The surface covered here is a helix and its neighbouring loops and strands on a DNA polymerase beta domain protein region from the Bacteroidota/Chlorobiota group. It mixes exposed hydrophobic side chains with charged ones, and the binder is an antibody Fv.

Target sequence: METTQNIANKLSKLKVRLKERYPISSMALFGSYARNEQTDTSDVDIMVEFDGKIGIRFIDLANEIEKALGLKVDLVSKKGIKEQYLNTILSDLIYV

Starting antibody: VH: EVQLQQSGPELVKPGASVKVSCKASGYTSTNDFIYWVKQNHGESLEWIAYIDLRDEGTFYNQKFQGKATVTLDKSSSTAFMHLNSLTSEDSAVYYCARLGRYSDFWGQGTLVTVSA VL: QAVVTQESALTTSPGETVTLTCRSSTGALTDDYYVNWVQEKPDHLFSGLIGVTSNRYPGVPARFSGSLTGDKAVLTITGAQTEDEAIYFCALVSSDSMVFGGGTKLTVL

Structure prediction before any mutation:
């Protein structure tokens, strides 16, 4: 089981490389990993914002992060989060 | 498992319009994309457009700008492609496909025939 | 505008390893594009095999693999089977476009 600190550190390093290929403006953990409530089966919930077009390459980005972490990843864009869930997610964020 | 069901064949006259439907059954993800493809006489494939299921953003092949319009009805899990001002050049089989992180599922195709 | 080139036809035998290639006229296969592979079986039965250049979809036989070698994408079938006789398309996928190759007809004798 990965710790929240370990995942955050891995993502911070990975983000540097990802920004060379994807128009990422921000990246944050949320969900169980951000609350330190993760189990062995927990997905890593990651929120991203973009400062450019992503399109279908959103799929590529999600798969690349999942491959790099070796854990199941649920990648969401901030733009795609329904307003009724946004306040809960924003309260948990750990920006990397 | 996701299956895509497309609407039946269309026989229309030049100048008409058609609307092809593509309905997903089974579990679906909002992180997927639906894209549309034209196949000319069982040979080449041309991408027409795709729609992002997250925000319904659309992207078009410039070649089909003004010809095709793609939309999504989330309540029925159905995507649509509208083709206008049809000519014989538009006669083809049209496919929808659902592209996700773990899948690229295709519909069965919809034959559109434009005949005087 | 990119032109995507594939072999028009290849012939192999059961048990042999065959490679299908996919090239872009723009040479954009490494940074701005990923390659998807799609199989068309008789009666217009399309199914995706590979996404993101090398990620085999669940349920696709392990004999199919995708890679990037030099300036081309490659689909490898290790130990071809008679049911692999089909047309194989590659598609170059970017943030705002998809461009299909002309397809490779694979015959397995």
């Amino acid at each position: 089981m990965e710790t929240t600190q370990n995942i955050a550190n891995k993502l911070s390093k990975l983000k540097v490389r990802l920004k060379e290929r994807y128009p990422i403006s921000s990246m944050a953990l949320f969900g169980s990993y951000a609350r330190n409530e993760q189990t062995d089966t927990s997905d890593v919930d990651i929120m991203v914002e973009f400062d450019g077009k992503i399109g279908i390459r959103f799929i590529d980005l999600a798969n690349e992060i999942e491959k790099a972490l070796g854990l199941k990843v649920d990648l969401v864009s901030k733009k795609g989060i329904k307003e009724q869930y946004l306040n809960t997610i924003l309260s948990d964020l750990i920006y990397v | 498992e996701v299956q895509l069901q497309q609407s039946g064949p269309e026989l229309v006259k030049p100048g008409a319009s058609v609307k092809v439907s593509c309905k997903a059954s089974g579990y679906t993800s909002t992180n997927d994309f639906i894209y549309w493809v034209k196949q000319n006489h069982g040979e080449s494939l041309e991408w027409i457009a795709y729609i992002d299921l997250r925000d319904e953003g659309t992207f078009y092949n410039q070649k089909f700008q003004g010809k095709a319009t793609v939309t999504l009805d989330k309540s029925s899990s159905t995507a649509f492609m509208h083709l206008n001002s049809l000519t014989s050049e538009d006669s083809a089989v049209y496919y929808c496909a659902r592209l996700g992180r773990y899948s690229d599922f295709w519909g069965q195709g919809t034959l559109v025939t434009v005949s005087a | 505008q990119a032109v995507v080139t594939q072999e028009s036809a290849l012939t192999t035998s059961p048990g042999e390893t065959v490679t299908l290639t996919c090239r872009s006229s723009t040479g954009a296969l490494t940074d701005d594009y990923y390659v998807n592979w799609v199989q068309e079986k008789p009666d217009h039965l399309f199914s995706g095999l590979i996404g993101v250049t090398s990620n085999r979809y669940p349920g696709v036989p392990a004999r199919f693999s995708g890679s990037l070698t030099g300036d081309k994408a490659v689909l490898t079938i290790t130990g071809a089977q008679t049911e692999d006789e089909a047309i194989y398309f590659c598609a170059l996928v970017s943030s705002d476009s998809m461009v299909f190759g002309g397809g490779t007809k694979l015959t397995v004798l």

All structures, and all verdicts on whether binding rises, falls or holds, come from computation rather than measurement. Numbering runs sequentially along each chain, not by an antibody scheme. Each step modifies the reference, the best design so far.

## Step 1: Light-chain 52

What does light-chain V52H do?

Prediction: It strengthens binding and becomes the reference. Valine in CDR-L2 only rests against target D60. Histidine keeps that contact, adds a hydrogen bond to D60 and reaches target N63. A polar ring probably suits this polar stretch of helix better, although light-chain Y34 loses its hydrogen bond to target Y22.

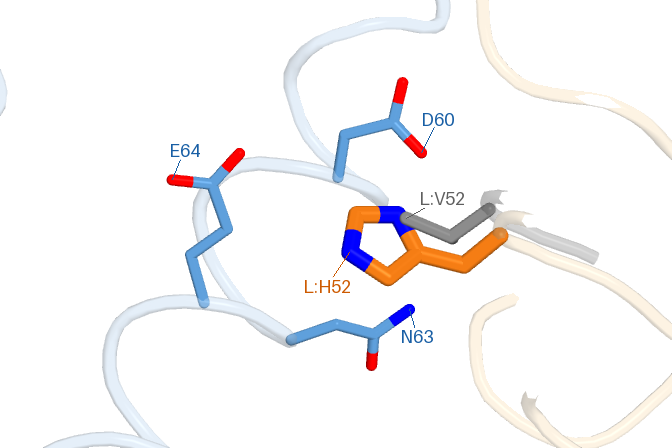
Light-chain V52H beside target D60, N63 and E64, with the old side chain gray, the new one orange and target residues blue. Each close-up shows one of several predicted models, with close polar atoms joined by dashes; the text goes by what most predictions agree on, which may be fewer bonds.

## Step 2: Heavy-chain 50

How does heavy-chain Y50M fare?

Prediction: The modelled interaction gets weaker. This CDR-H2 tyrosine lies against target G55 and I56 and hydrogen-bonds to the I56 backbone. Methionine retains only the I56 packing, and light-chain Y34 loses its bond to target E64. A new backbone bond between light-chain S95 and target I56 apparently fails to compensate.

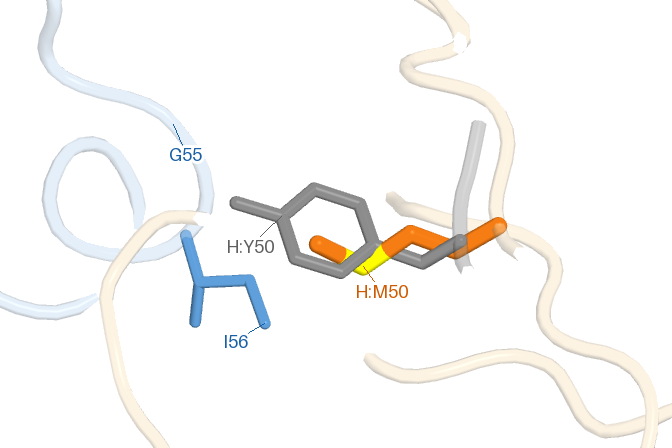
Heavy-chain Y50M with target G55 and I56.

## Step 3: Heavy-chain 102

What follows from heavy-chain Y102G?

Prediction: The variant underperforms in silico. Tyrosine in CDR-H3 hydrogen-bonds to target E66, while glycine makes no lasting contact. The salt bridge from heavy-chain D55 to target K79 also disappears. Losing these polar links may explain the drop.

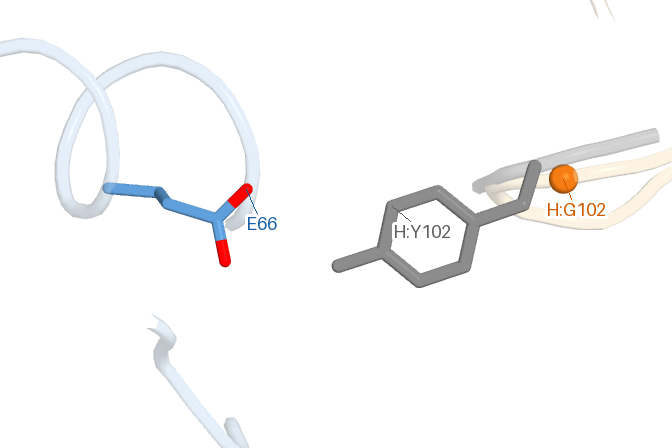
Heavy-chain Y102G with target E66.

## Step 4: Heavy-chain 33

What is the effect of heavy-chain F33N?

Prediction: Binding weakens sharply. The CDR-H1 phenylalanine covers target G55, I56 and I59. Asparagine gains a hydrogen bond to the G55 backbone but no longer reaches I59, and contacts rearrange elsewhere. A small polar group seems a poor cover for this hydrophobic patch.

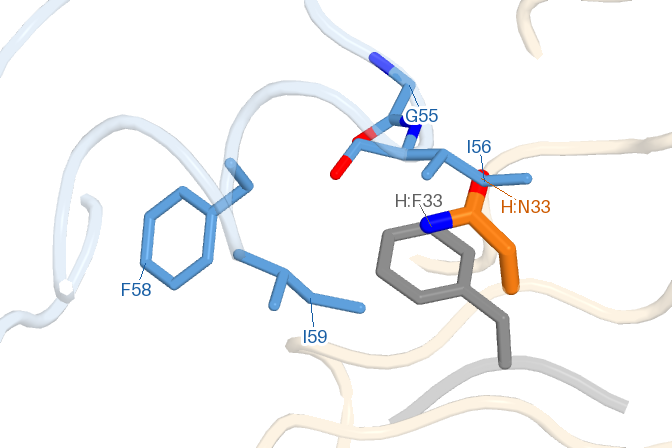
Heavy-chain F33N with target G55, I56, F58 and I59.

## Step 5: CDR-H1 and CDR-L1

How does heavy-chain N31I + F33L work alongside light-chain Y34D?

Prediction: The combination is severely damaging, and no reliable bound arrangement emerges. In the reference, heavy-chain N31 touches target F58 and bonds to the target L75 backbone, while heavy-chain F33 covers the hydrophobic patch. Light-chain Y34 contacts target R57, D60 and E64. Aspartate there could be repelled by the acidic residues, but no replacement can be blamed individually.

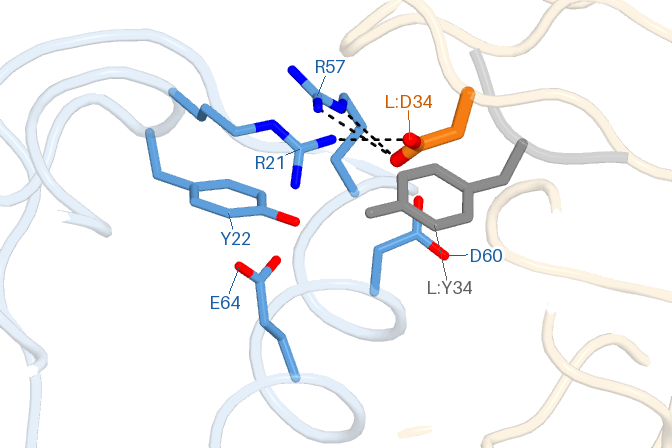
Light-chain Y34D with target R21, Y22, R57, D60 and E64.

## Step 6: CDR-H1 and both third loops

What about heavy-chain F33M + Y102W with light-chain S94Y?

Prediction: The modelled interaction weakens, and the antibody shifts on the target. Methionine keeps target G55 and I56 but loses I59, and tryptophan drops the bond to target E66. Light-chain S94 grazed target I56 and R57, whereas tyrosine finds no steady partner. Any of these could contribute.

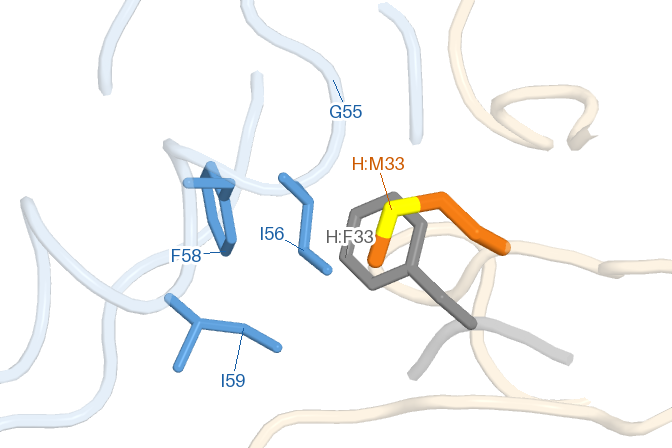
Heavy-chain F33M with target G55, I56, F58 and I59.

## Step 7: Heavy-chain 50 and 101

Where does heavy-chain Y50F + R101K lead?

Prediction: It greatly destabilizes the complex, leaving the binding mode uncertain. Heavy-chain R101 lies against target I59 and A62, forms a salt bridge with E66, and hydrogen-bonds to N63 and the V73 backbone. Lysine keeps the charge but lacks arginine's branched array of donors. Phenylalanine also removes the hydroxyl at heavy-chain 50, so the causes cannot be separated.

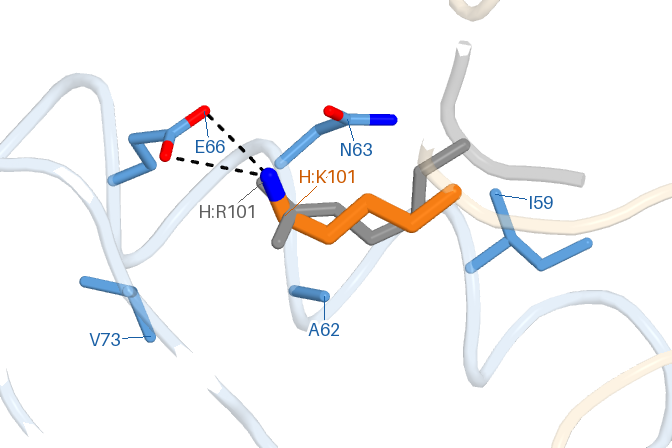
Heavy-chain R101K with target I59, A62, N63, E66 and V73.

## Step 8: CDR-H2, CDR-H3 and CDR-L1

What comes of heavy-chain Y50A + R101P with light-chain D32G?

Prediction: The design underperforms by a wide margin and cannot be placed with confidence. Proline cannot supply arginine's charge or hydrogen bonds, and alanine removes the ring next to target I56. Light-chain D32 only brushed target R57, so the heavy-chain replacements are the likelier culprits.

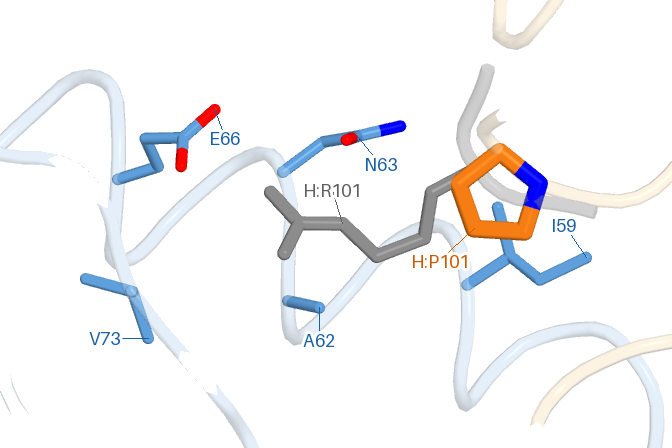
Heavy-chain R101P, laid onto the earlier design's pose, with target I59, A62, N63, E66 and V73.

## Step 9: Heavy-chain 102

How does heavy-chain Y102L compare?

Prediction: It weakens binding. Like glycine, leucine loses the hydrogen bond to target E66 and holds no other contact. This suggests that hydrophobic bulk cannot stand in for the tyrosine in this reference.

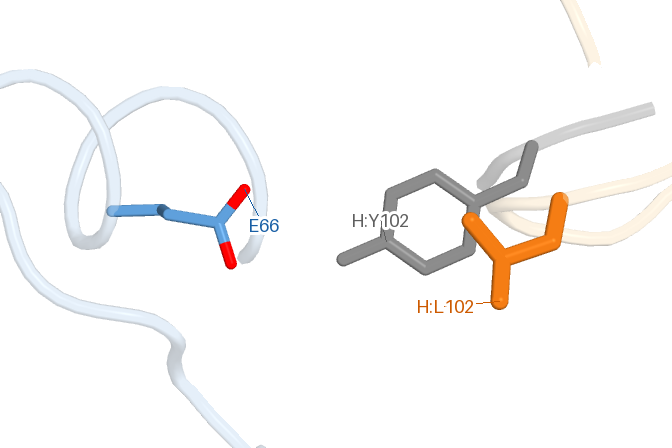
Heavy-chain Y102L with target E66.

## Step 10: CDR-H2 and CDR-L3

What happens with heavy-chain Y50D and light-chain V93I + S97L?

Prediction: The set is advantageous and becomes the reference. Aspartate keeps target I56 but gives up G55 and the backbone bond, so that bond is not indispensable. The longer isoleucine extends from target I56 to R57, while light-chain 97 stays off the target. Heavy-chain F33 now reaches target F58, and light-chain M98 meets I56. Added packing may outweigh the lost polar links, including those to target S77 and K79, but the credit belongs to the set.

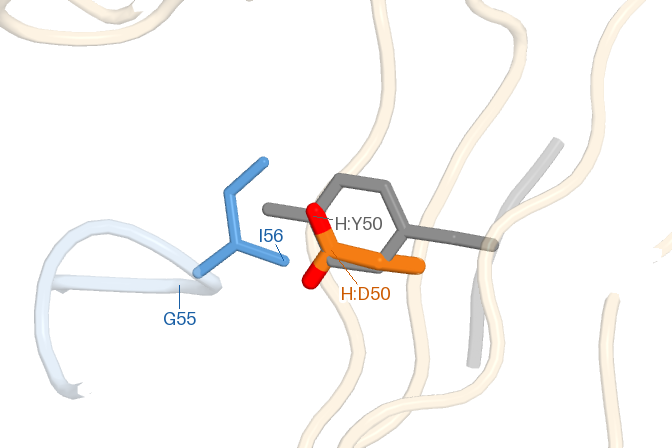
Heavy-chain Y50D with target G55 and I56.

## Step 11: CDR-H1, CDR-H3 and CDR-L2

How does heavy-chain F33P + Y102L fare with light-chain H52V?

Prediction: Binding gets much weaker, with no dependable model of the complex. The replacements remove the ring covering the hydrophobic patch and the histidine bonded to target D60. Heavy-chain Y102 by now only skims target E66 and K72, so it may matter less than the other two.

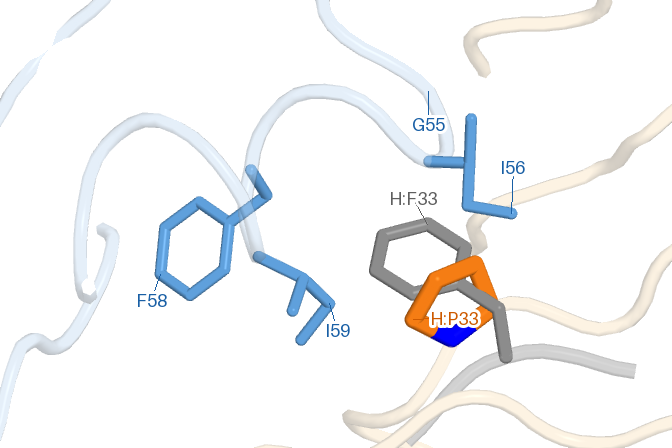
Heavy-chain F33P with target G55, I56, F58 and I59.

## Step 12: Heavy-chain 32

What does heavy-chain D32E change?

Prediction: It is tolerated, leaving binding about the same, and the reference stays. Neither acid engages the target steadily, so the extra length in CDR-H1 probably has nothing to act on.

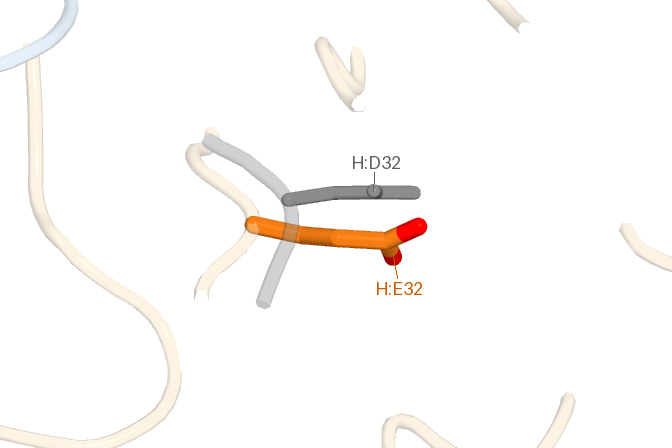
Heavy-chain D32E, with no target residue close enough to draw.

## Step 13: CDR-H2 and CDR-L1

What results from heavy-chain D55E with light-chain D31L + D32P?

Prediction: The modelled interaction is essentially unchanged, and the set is not kept. Glutamate retains target K79, adds G80 and hydrogen-bonds to S77. The light-chain replacements give up a backbone hydrogen bond and a salt bridge to target R21. Gains and losses may cancel, or these edge contacts may count for little.

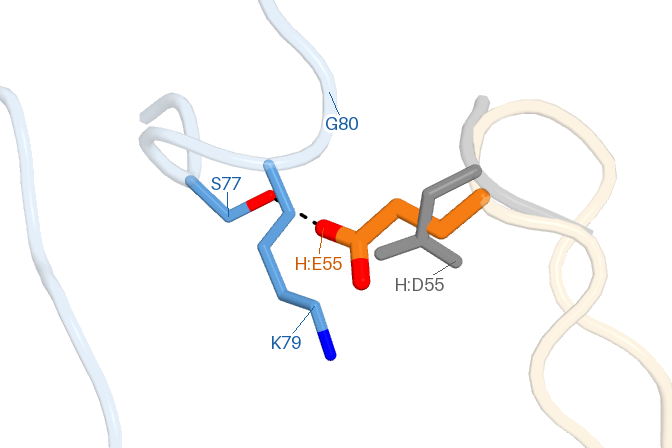
Heavy-chain D55E with target S77, K79 and G80.

## Step 14: CDR-L1 and CDR-L3

How does light-chain D32G + Y34F + I93S perform?

Prediction: It roughly matches the reference and is set aside. Glycine loses the salt bridge to target R21. Phenylalanine lies against target D60 and E64 without tyrosine's hydrogen bond, and serine loses target I56, only grazing R57 and D60. The contacts do not explain why these losses cost so little.

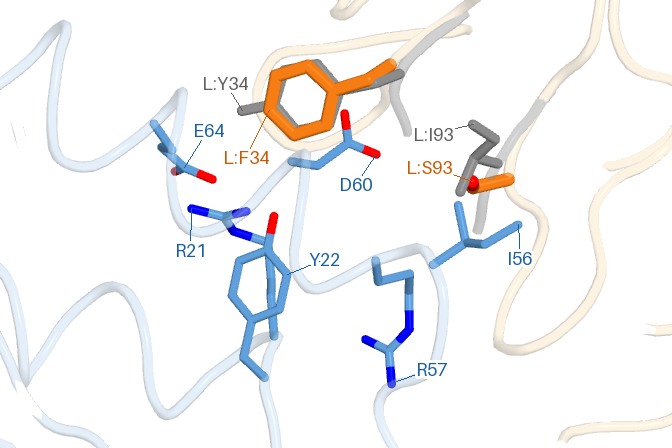
Light-chain Y34F + I93S with target R21, Y22, I56, R57, D60 and E64.

## Step 15: Heavy-chain 33 and light-chain 98

What do heavy-chain F33L and light-chain M98Q do together?

Prediction: They stabilize the complex and become the reference. Leucine gives up target F58 but still covers G55, I56 and I59. Glutamine touches target I56 as methionine did, and heavy-chain D50 gains contact with G55. The fit may be snugger, though neither replacement is isolated. Leucine also features in step 5, so its company seems to matter.

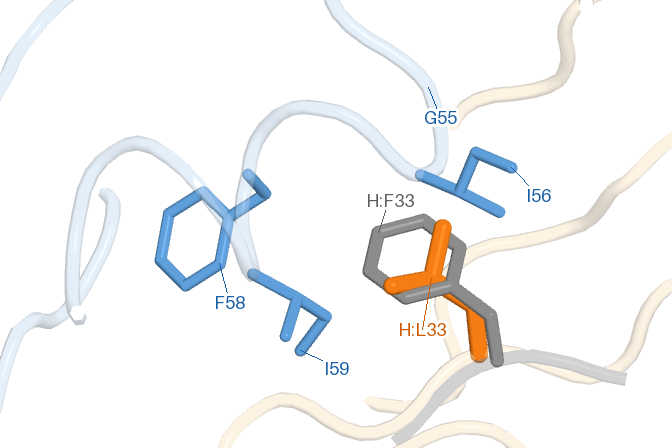
Heavy-chain F33L with target G55, I56, F58 and I59.

## What this target wants

The best design carries heavy-chain F33L + Y50D and light-chain V52H + V93I + S97L + M98Q. It far outperforms the start in silico, with a confidently modelled interface.

Final antibody: VH: EVQLQQSGPELVKPGASVKVSCKASGYTSTNDLIYWVKQNHGESLEWIADIDLRDEGTFYNQKFQGKATVTLDKSSSTAFMHLNSLTSEDSAVYYCARLGRYSDFWGQGTLVTVSA VL: QAVVTQESALTTSPGETVTLTCRSSTGALTDDYYVNWVQEKPDHLFSGLIGHTSNRYPGVPARFSGSLTGDKAVLTITGAQTEDEAIYFCALISSDLQVFGGGTKLTVL

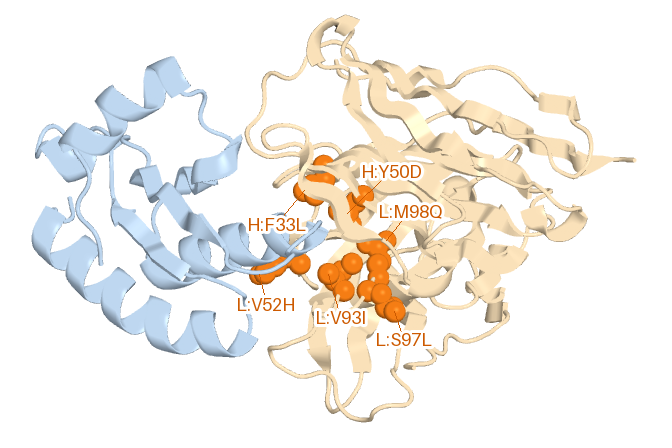
The final complex, with the target pale blue, the binder pale orange and side chains that differ from the start as orange spheres.

The predictions favor close coverage of target G55, I56 and I59. Heavy-chain 33 suits a hydrophobic residue that reaches I59, such as leucine or phenylalanine, supported by heavy-chain L99. Heavy-chain D50 and light-chain I93 and Q98 also surround I56, though their individual worth is unresolved.

Along the polar part of the helix, the predictions favor hydrogen-bonding partners. Light-chain H52 at target D60 is the only replacement that improves modelled binding alone. Heavy-chain R101, linking target N63, E66 and V73, looks worth keeping, although it is only ever replaced alongside other residues. Light-chain 34 accommodates either tyrosine or phenylalanine over target D60 and E64, and the links to target R21 appear negotiable.

The predictions argue against asparagine at heavy-chain 33, methionine at heavy-chain 50, and glycine or leucine in place of heavy-chain Y102. With less certainty, they also disfavor proline at heavy-chain 33 or 101 and an acid at light-chain 34.